The target is the DUF6894 domain-containing protein from Lichenibacterium, shown here in full or as one domain: MLFFFDTDDGEHRVADSSGTELPNETEAVEEAVSLLRDLSHAGVAPGAARAFAVRVRGPGGEDLYAATLQLRIERLG
The starting binder is an antibody Fv, with heavy (HC) and light (LC) variable domains each numbered sequentially as shown: VH: EVQLLESGGGLVQPGGSLRLTCATSGFILRRFGLSWVRQAPGKGLEWVSSYGGRSGNTYYADSVKGRFTISRDNSKSTLSLHMNSLRAEDSALYFCAKGDPLPGGPSPLFSWGQGTLVTVSS VL: DIQMTQSPSTLSASVGDRVTITCRASQSIGYDLAWYQQKPGKAPKLLIYTADKLDSGVPSRFSGSGSGTEFTLTISSLQPDDFATYYCQHNLGYPITFGQGTKVEIK

Co-folded model of the target and the binder:
């Protein structure tokens, strides 16, 4: 099945025009989570927060899932 | 912060070889598409080669196929362009540019290095 | 291969002018179009991606529009910092190609 992974790293929102062949929706969700972790390596400044998102679309371009991650670095003390 | 730093340019004779290196930081190299784009003096931008981030596929402009090889070393966070059989028309400023971690195809080039100059002359 | 053709090749304008640059693709590229600004001796800088999305930190006087084969970059009120060469580029698929560039000069 062809799945599309739109990304938002807090600075850029990029639609996926090419897509990726994966066996099923479970694999697509796992890919989205893996992609989300990779996006988060951009990091965030101390005392700030940054949101990362991946939207998974199916073969017809239909929205299937949204995965999000909030990264926050807070000073303690 | 994303940083891209090209090196390895210089003066070379026609038929010679060079290896350009792009040192990267601020992102996971293996997940992002990376490209070489060149600009001859006084000319426009010309795409040369790309390394697909997640796919690992390599792509080349027709003008360089069979002569240039793009490679990626994730452990050293470097992208390389091995250039063989160099010609005068390969003389240019060579930029390394970073795309987005799209799984299958090219993306906009969000970040660019400052370039390394290659001069091919007798 | 998809050819990208920009017009005009050079344009002269004054500070405060509205400037429009056109980019035409030889076949439909949907919205997969980016615009770059380049000043002499500098690397290109992304301005607009996906035809109409401003890159982070790009002033709002820049805008993009179009889809399919016809695209425009507009500067609503030209500033001194905007005198540069502008390139369009498609990212529908490989090979990636750029337009030939549009140099915006002081009148």
């Amino acid at each position: 099945m062809l799945f599309f992974f739109d990304t938002d790293d807090g600075e850029h929102r990029v639609a996926d025009s090419s897509g990726t062949e994966l066996p099923n929706e479970t694999e697509a969700v796992e890919e989205a989570v893996s992609l989300l972790r990779d996006l988060s390596h951009a990091g965030v400044a101390p005392g700030a927060a940054r949101a990362f998102a991946v939207r998974v679309r199916g073969p017809g371009g239909e929205d299937l899932y949204a995965a999000t991650l909030q990264l926050r670095i807070e000073r303690l003390g | 912060e994303v940083q891209l730093l090209e090196s390895g340019g210089g003066l070379v004779q026609p038929g010679g070889s060079l290896r350009l290196t792009c040192a990267t930081s601020g992102f996971i190299l293996r997940r992002f598409g990376l490209s070489w784009v060149r600009q001859a003096p006084g000319k426009g931008l010309e795409w040369v080669s790309s390394y697909g981030g997640r796919s690992g596929n390599t792509y080349y402009a027709d003008s360089v196929k069979g002569r240039f090889t793009i490679s990626r070393d994730n452990s050293k966070s470097t992208l390389s362009l091995h250039m063989n059989s160099l010609r005068a028309e390969d003389s240019a400023l060579y930029f390394c540019a970073k795309g987005d971690p799209l799984p299958g195809g090219p993306s906009p080039l969000f970040s660019w290095g400052q370039g390394t100059l290659v001069t091919v002359s007798s | 291969d998809i050819q990208m053709t920009q017009s005009p090749s050079t344009l002269s304008a004054s500070v405060g002018d509205r400037v429009t640059i056109t980019c035409r693709a030889s076949q439909s590229i949907g919205y997969d179009l980016a615009w770059y600004q380049q000043k002499p001796g500098k690397a290109p800088k992304l301005l607009i991606y996906t035809a109409d999305k401003l890159d982070s930190g790009v002033p709002s006087r820049f805008s993009g529009s179009g889809s399919g084969t016809e695209f425009t970059l507009t500067i609503s009120s030209l500033q001194p910092d905007d005198f540069a060469t502008y390139y369009c580029q498609h990212n529908l698929g490989y090979p990636i190609t750029f337009g030939q560039g549009t140099k915006v000069e002081i009148k």
Every structure and every outcome discussed here is computed; nothing has been measured in an assay.

Let's begin with three swaps at once: HC Ile28 to Trp in CDR-H1, HC Pro103 to Ala in CDR-H3, and LC Leu92 to Met in CDR-L3. After them, is the binder predicted to bind the target more or less avidly? Apparently neither; predicted binding looks unchanged, and the starting design remains the current lead. Why? The contacts can't tell us. Neither the starting design nor this variant has a modelled pose firm enough to say what these residues touch, so a larger aromatic at 28 and a smaller side chain at 103 go unexplained.

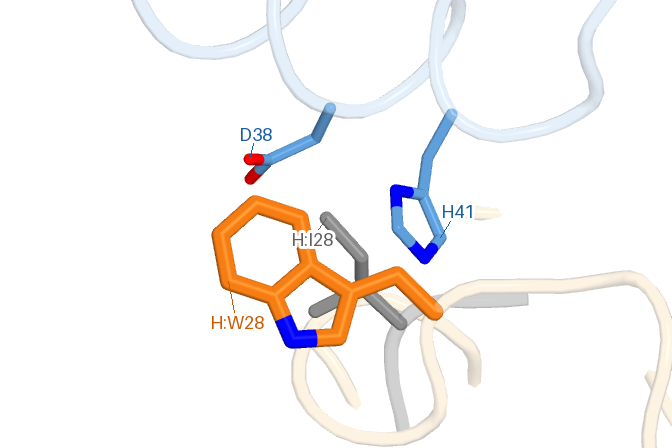
HC Ile28 to Trp, with the old side chain in gray, the new one in orange, and target residues Asp38 and His41 in blue. Dashes in these pictures mark polar contacts in a single prediction; a bond that most other predictions lack is treated as absent in the text.

Now take HC Arg30 to Asn in CDR-H1, HC Asp100 to Ile in CDR-H3, and LC Lys53 to Trp in CDR-L2. Is this variant going to bind the target worse? No, about equally, by prediction, so the starting design still leads. Two positive charges and one negative charge disappear together, yet no trustworthy contact exists before or after. We can't say whether the swaps do nothing or offset one another.

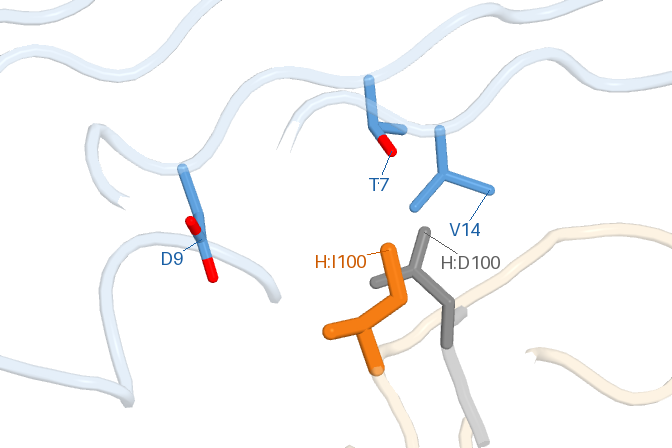
HC Asp100 to Ile, shown with target residues Thr7, Asp9 and Val14.

Would you be so kind as to tell me whether the next variant, with HC Arg30 to Lys, HC Asp100 to Gly and HC Phe110 to Leu, is predicted to bind more tightly or more loosely than the current lead? More tightly, and it becomes the new lead. A usable picture of the interface now appears. HC Leu110, in CDR-H3, rests against target His12 and Val14, while HC Gly100 only brushes Val14 and HC Lys30 holds no lasting contact. Leucine's nonpolar side chain plausibly suits Val14, but the three swaps arrive together, so none can claim the gain.

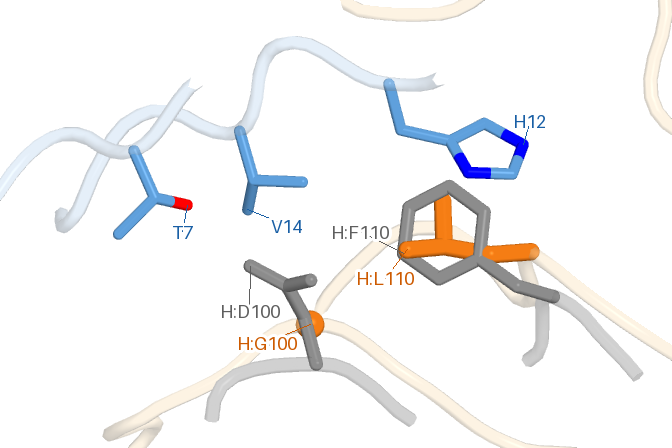
HC Phe110 to Leu and HC Asp100 to Gly, shown with target residues Thr7, His12 and Val14.

Does the binder bind the target better with HC Phe27 to Pro in CDR-H1 and LC Asp55 to Gly in CDR-L2? No, worse, the prediction says, and the lead stays put. In the lead, HC Phe27 makes only slight contact with target His41, whereas LC Asp55 hydrogen-bonds to target His12. Glycine has no side chain with which to replace that bond, which may be part of the cost. The variant's own pose is too uncertain to show more, and the two swaps aren't separated.

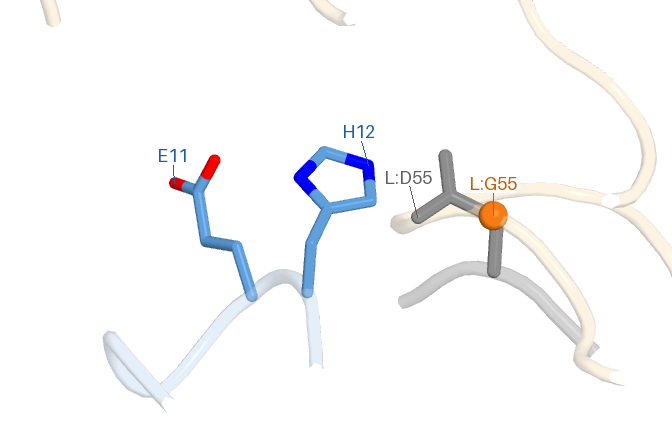
LC Asp55 to Gly, shown with target residues Glu11 and His12.

Would HC Gly52 to Ile, a single swap in CDR-H2, be considered an affinity-maturing change? No, predicted affinity stays flat, and the lead is kept. Position 52 has no lasting contact with the target as glycine, and gains none as isoleucine. Elsewhere, LC Tyr49 loses its hydrogen bond to the backbone of target Arg13, with no visible penalty overall. A bulkier nonpolar side chain that meets nothing on the target probably has little to offer directly.

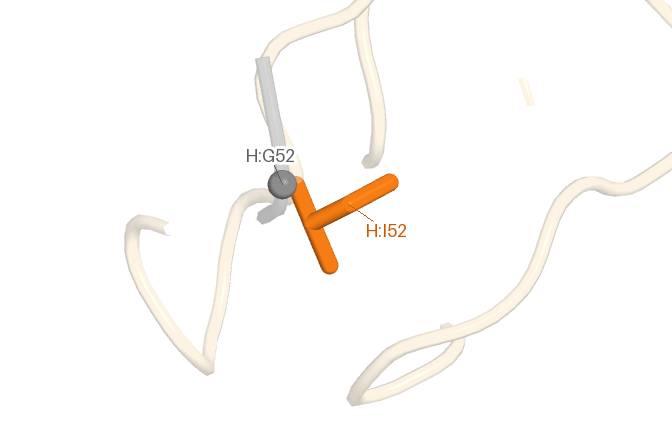
HC Gly52 to Ile, with no target residue close enough to be drawn.

Judge the variant with HC Arg31 to Lys in CDR-H1 and LC Asp32 to Asn in CDR-L1: does predicted binding to the target drop? Yes, it drops, and the lead is unchanged. Look at what HC Arg31 does beforehand. It forms salt bridges with target Glu31 and Asp38, hydrogen-bonds to Ser34, and lies against Leu35 and Asp38, all despite the like charge of target Arg37 nearby. LC Asp32 merely grazes Ser17. Lysine keeps the positive charge but has fewer hydrogen-bonding groups than arginine, which may be why it serves less well here. Still, the swaps come as a pair, and the new contacts can't be read reliably.

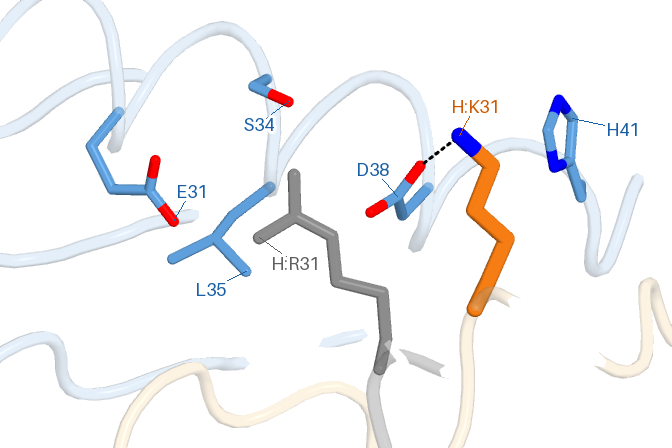
HC Arg31 to Lys, shown with target residues Glu31, Ser34, Leu35, Asp38 and His41.

After HC Gly105 to Glu, alone in CDR-H3, is the binder predicted to bind the target more or less avidly? Less avidly, it seems, so the lead carries on. HC Gly105 sits lightly beside target Ser18. Glutamate brings both bulk and negative charge to that spot, and one or both may be unwelcome. With no dependable pose for the variant, that remains an inference.

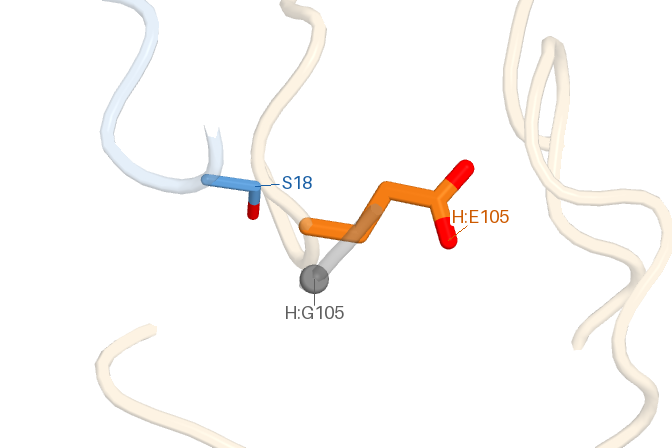
HC Gly105 to Glu, with the variant laid onto the earlier design's pose and target residue Ser18 shown.

Is the HC Arg54 to Leu variant, changed in CDR-H2, going to bind the target worse? No, about equally, by prediction; the lead is retained. That may surprise you, because HC Arg54 forms a salt bridge with target Glu31, and leucine, having no charge, is left with only a glancing contact there. A possible reason is that HC Arg31 also pairs with Glu31 in the lead, and might cover for the loss.

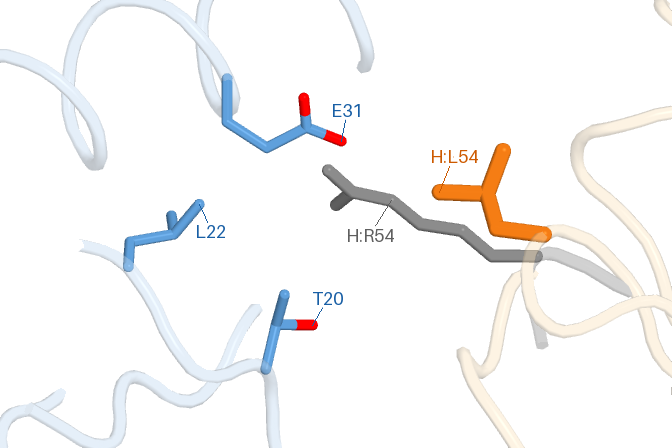
HC Arg54 to Leu, shown with target residues Thr20, Leu22 and Glu31.

Would you kindly tell me whether HC Phe27 to Lys, HC Pro101 to Val and HC Leu110 to Arg together give a variant predicted to bind more tightly or more loosely than the current lead? Far more loosely, unfortunately, and the lead stands. Beforehand, HC Pro101 nestles against target Thr7, Leu35 and Leu39, HC Leu110 covers His12 and Val14, and HC Phe27 lightly meets His41. Putting arginine's charge where leucine meets Val14 is a likely problem. But three positions change and no clear pose survives, so the damage can't be apportioned.

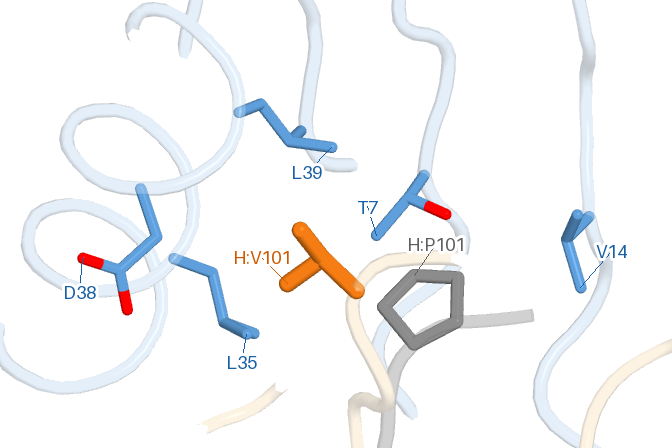
HC Pro101 to Val, shown with target residues Thr7, Val14, Leu35, Asp38 and Leu39.

Does the binder bind the target better with LC Lys53 to Arg in CDR-L2? Yes, better, according to the prediction, and this variant becomes the current lead. LC Lys53 has no lasting contact; LC Arg53 hydrogen-bonds to the backbone of target Arg13 and lies along that residue. Two like charges now sit close, yet the change is still favorable overall, even with HC Leu110 losing its contact with Val14. Arginine's extra hydrogen-bonding groups plausibly help it do what lysine doesn't.

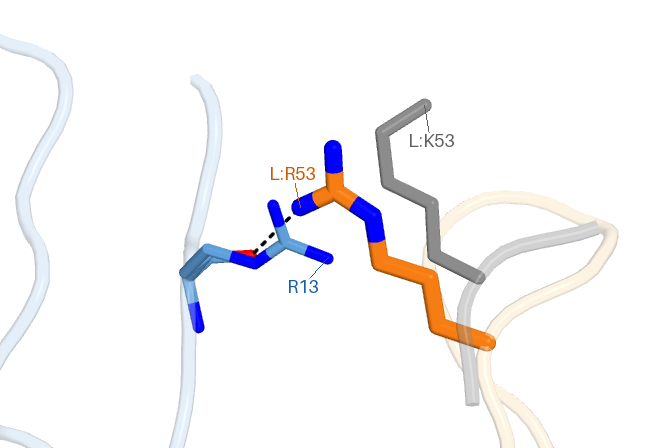
LC Lys53 to Arg, shown with target residue Arg13.

Would HC Pro101 to Leu, HC Pro103 to Tyr and HC Gly105 to Asn, all in CDR-H3, be considered affinity-maturing changes? No, they are predicted to erode affinity, and severely; the lead remains. In that lead, HC Pro101 contacts target Thr7 and Leu39, HC Pro103 contacts Phe5 and Leu35, and HC Gly105 skims Ser18. Leucine is as nonpolar as proline, so greasiness alone may not be enough: proline's rigidity could be helping the loop hold its shape. Which swap hurts most is unknown.

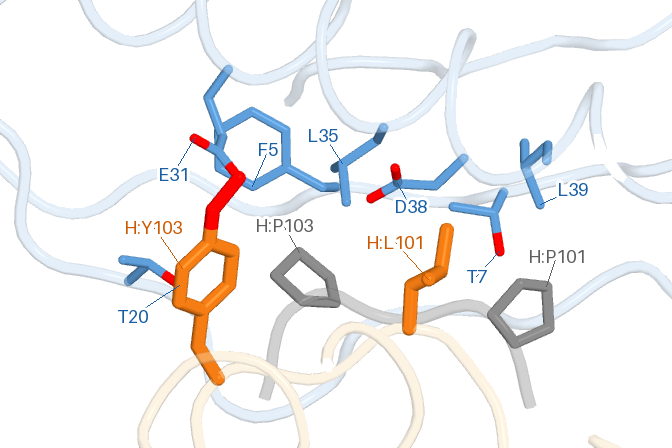
HC Pro101 to Leu and HC Pro103 to Tyr, shown with target residues Phe5, Thr7, Thr20, Glu31, Leu35, Asp38 and Leu39.

Judge the HC Phe32 to Tyr variant, a single swap in CDR-H1: does predicted binding to the target drop? No, it climbs, and we have a new lead. HC Phe32 only skirts target Leu39. HC Tyr32 settles more firmly against Leu39 and hydrogen-bonds to Asp9. The likely explanation is simple: tyrosine keeps the aromatic ring and adds a hydroxyl, a polar group that phenylalanine lacks.

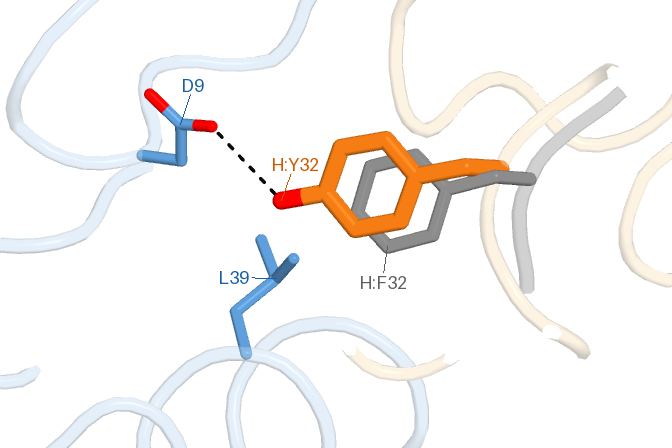
HC Phe32 to Tyr, shown with target residues Asp9 and Leu39.

After LC Tyr94 to Leu in CDR-L3, is the binder predicted to bind the target more or less avidly? Far less avidly, it seems, so the lead holds. Yet neither tyrosine nor leucine keeps a lasting contact with the target at this position. The contacts simply don't explain the size of the loss.

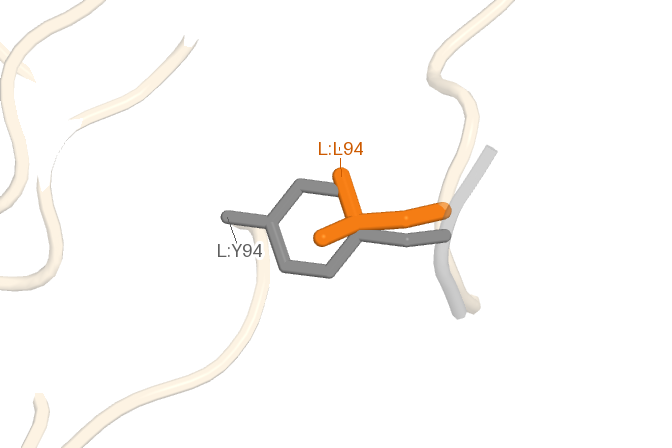
LC Tyr94 to Leu, with no target residue close enough to be drawn.

Is the variant with HC Arg54 to His in CDR-H2 and HC Leu102 to Ala in CDR-H3 going to bind the target worse? Yes, worse, by prediction; the lead is kept. At 54, a salt bridge with target Glu31 becomes a hydrogen bond. At 102, leucine's contacts with Val14, Ala15 and Asp16 shrink to a faint touch on Thr7, and HC Tyr32 loses both Asp9 and Leu39. Alanine's smaller side chain probably covers less of the target. Losing Arg54 alone cost little in an earlier lead, which hints at Leu102 without proving it.

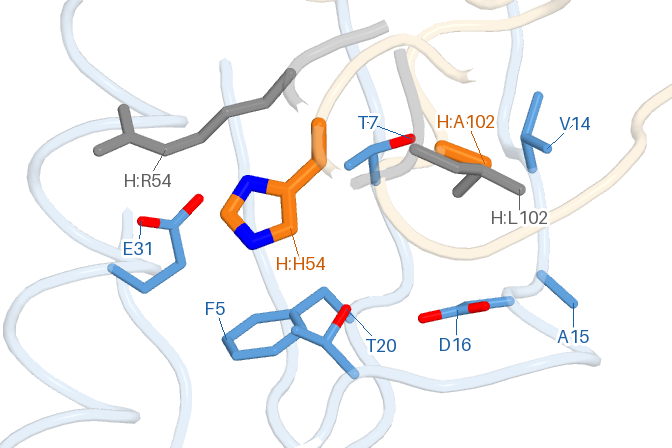
HC Leu102 to Ala and HC Arg54 to His, shown with target residues Phe5, Thr7, Val14, Ala15, Asp16, Thr20 and Glu31.

Could I trouble you to say whether HC Gly52 to Ile and LC Tyr94 to Leu, made together, give a variant predicted to bind more tightly or more loosely than the current lead? More tightly, and it takes over as lead. Neither new side chain holds a lasting contact of its own. Elsewhere, HC Ile28 gains target Ala42, HC Lys30 gains Asp38, and HC Leu102 gains Thr7 while giving up Ala15. So the swaps may act indirectly, but why the pair succeeds when each alone did not, in the leads of the time, stays unexplained.

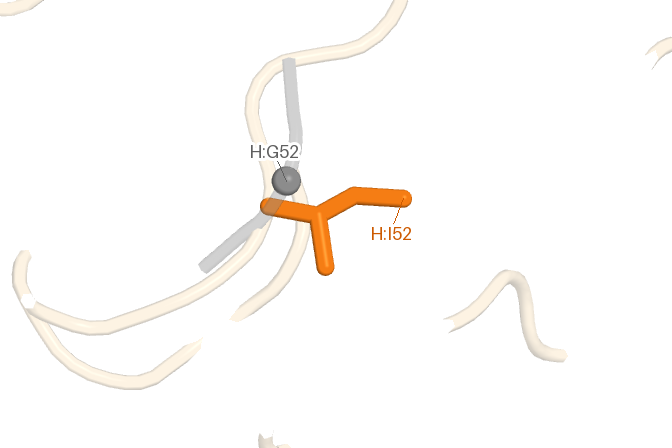
HC Gly52 to Ile, with no target residue close enough to be drawn.

That last variant is the overall best, predicted to bind far better than the starting design: VH: EVQLLESGGGLVQPGGSLRLTCATSGFILKRYGLSWVRQAPGKGLEWVSSYIGRSGNTYYADSVKGRFTISRDNSKSTLSLHMNSLRAEDSALYFCAKGGPLPGGPSPLLSWGQGTLVTVSS VL: DIQMTQSPSTLSASVGDRVTITCRASQSIGYDLAWYQQKPGKAPKLLIYTADRLDSGVPSRFSGSGSGTEFTLTISSLQPDDFATYYCQHNLGLPITFGQGTKVEIK

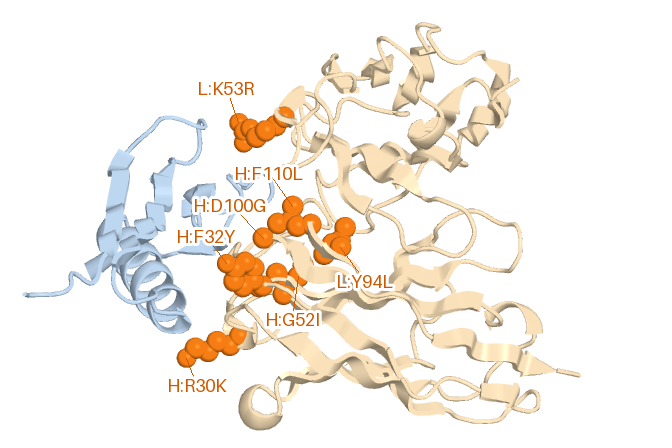
The whole final complex, with the target in pale blue, the binder in pale orange, and the side chains that differ from the start as orange spheres.

So what does this target want from a binder? The predictions favor positive charge opposite its acidic helix. HC Arg31 meets Glu31, Ser34 and Asp38, and arginine looks preferable to lysine there, though that test included a second swap. HC Lys30 reaches Asp38 as well. HC Arg54 also pairs with Glu31, but seems more replaceable.

At HC 32, the predictions favor tyrosine, aromatic for Leu39 and polar for Asp9. In CDR-H3, they favor keeping compact, nonpolar side chains: Pro101 against Thr7 and Leu39, Pro103 against Phe5, Leu102 against Thr7 and Val14, and Leu110 against His12. Glycine looks best kept at 105, where glutamate alone is predicted to hurt. The evidence against changing the prolines, Leu102 or Leu110 comes from combined swaps, so hold it more loosely.

On the light chain, arginine at 53 suits the backbone of Arg13, Tyr49 reaches the same stretch, and Asp55 and Asp32 offer hydrogen bonds to His12 and Ser17.

What should you avoid? Glutamate at HC 105, most clearly; probably also arginine at HC 110 and the loss of Asp55's side chain. And treat LC 94 with care: leucine there is predicted to be harmful alone, yet acceptable alongside HC Ile52 in the final design. A swap's value can depend on the company it keeps.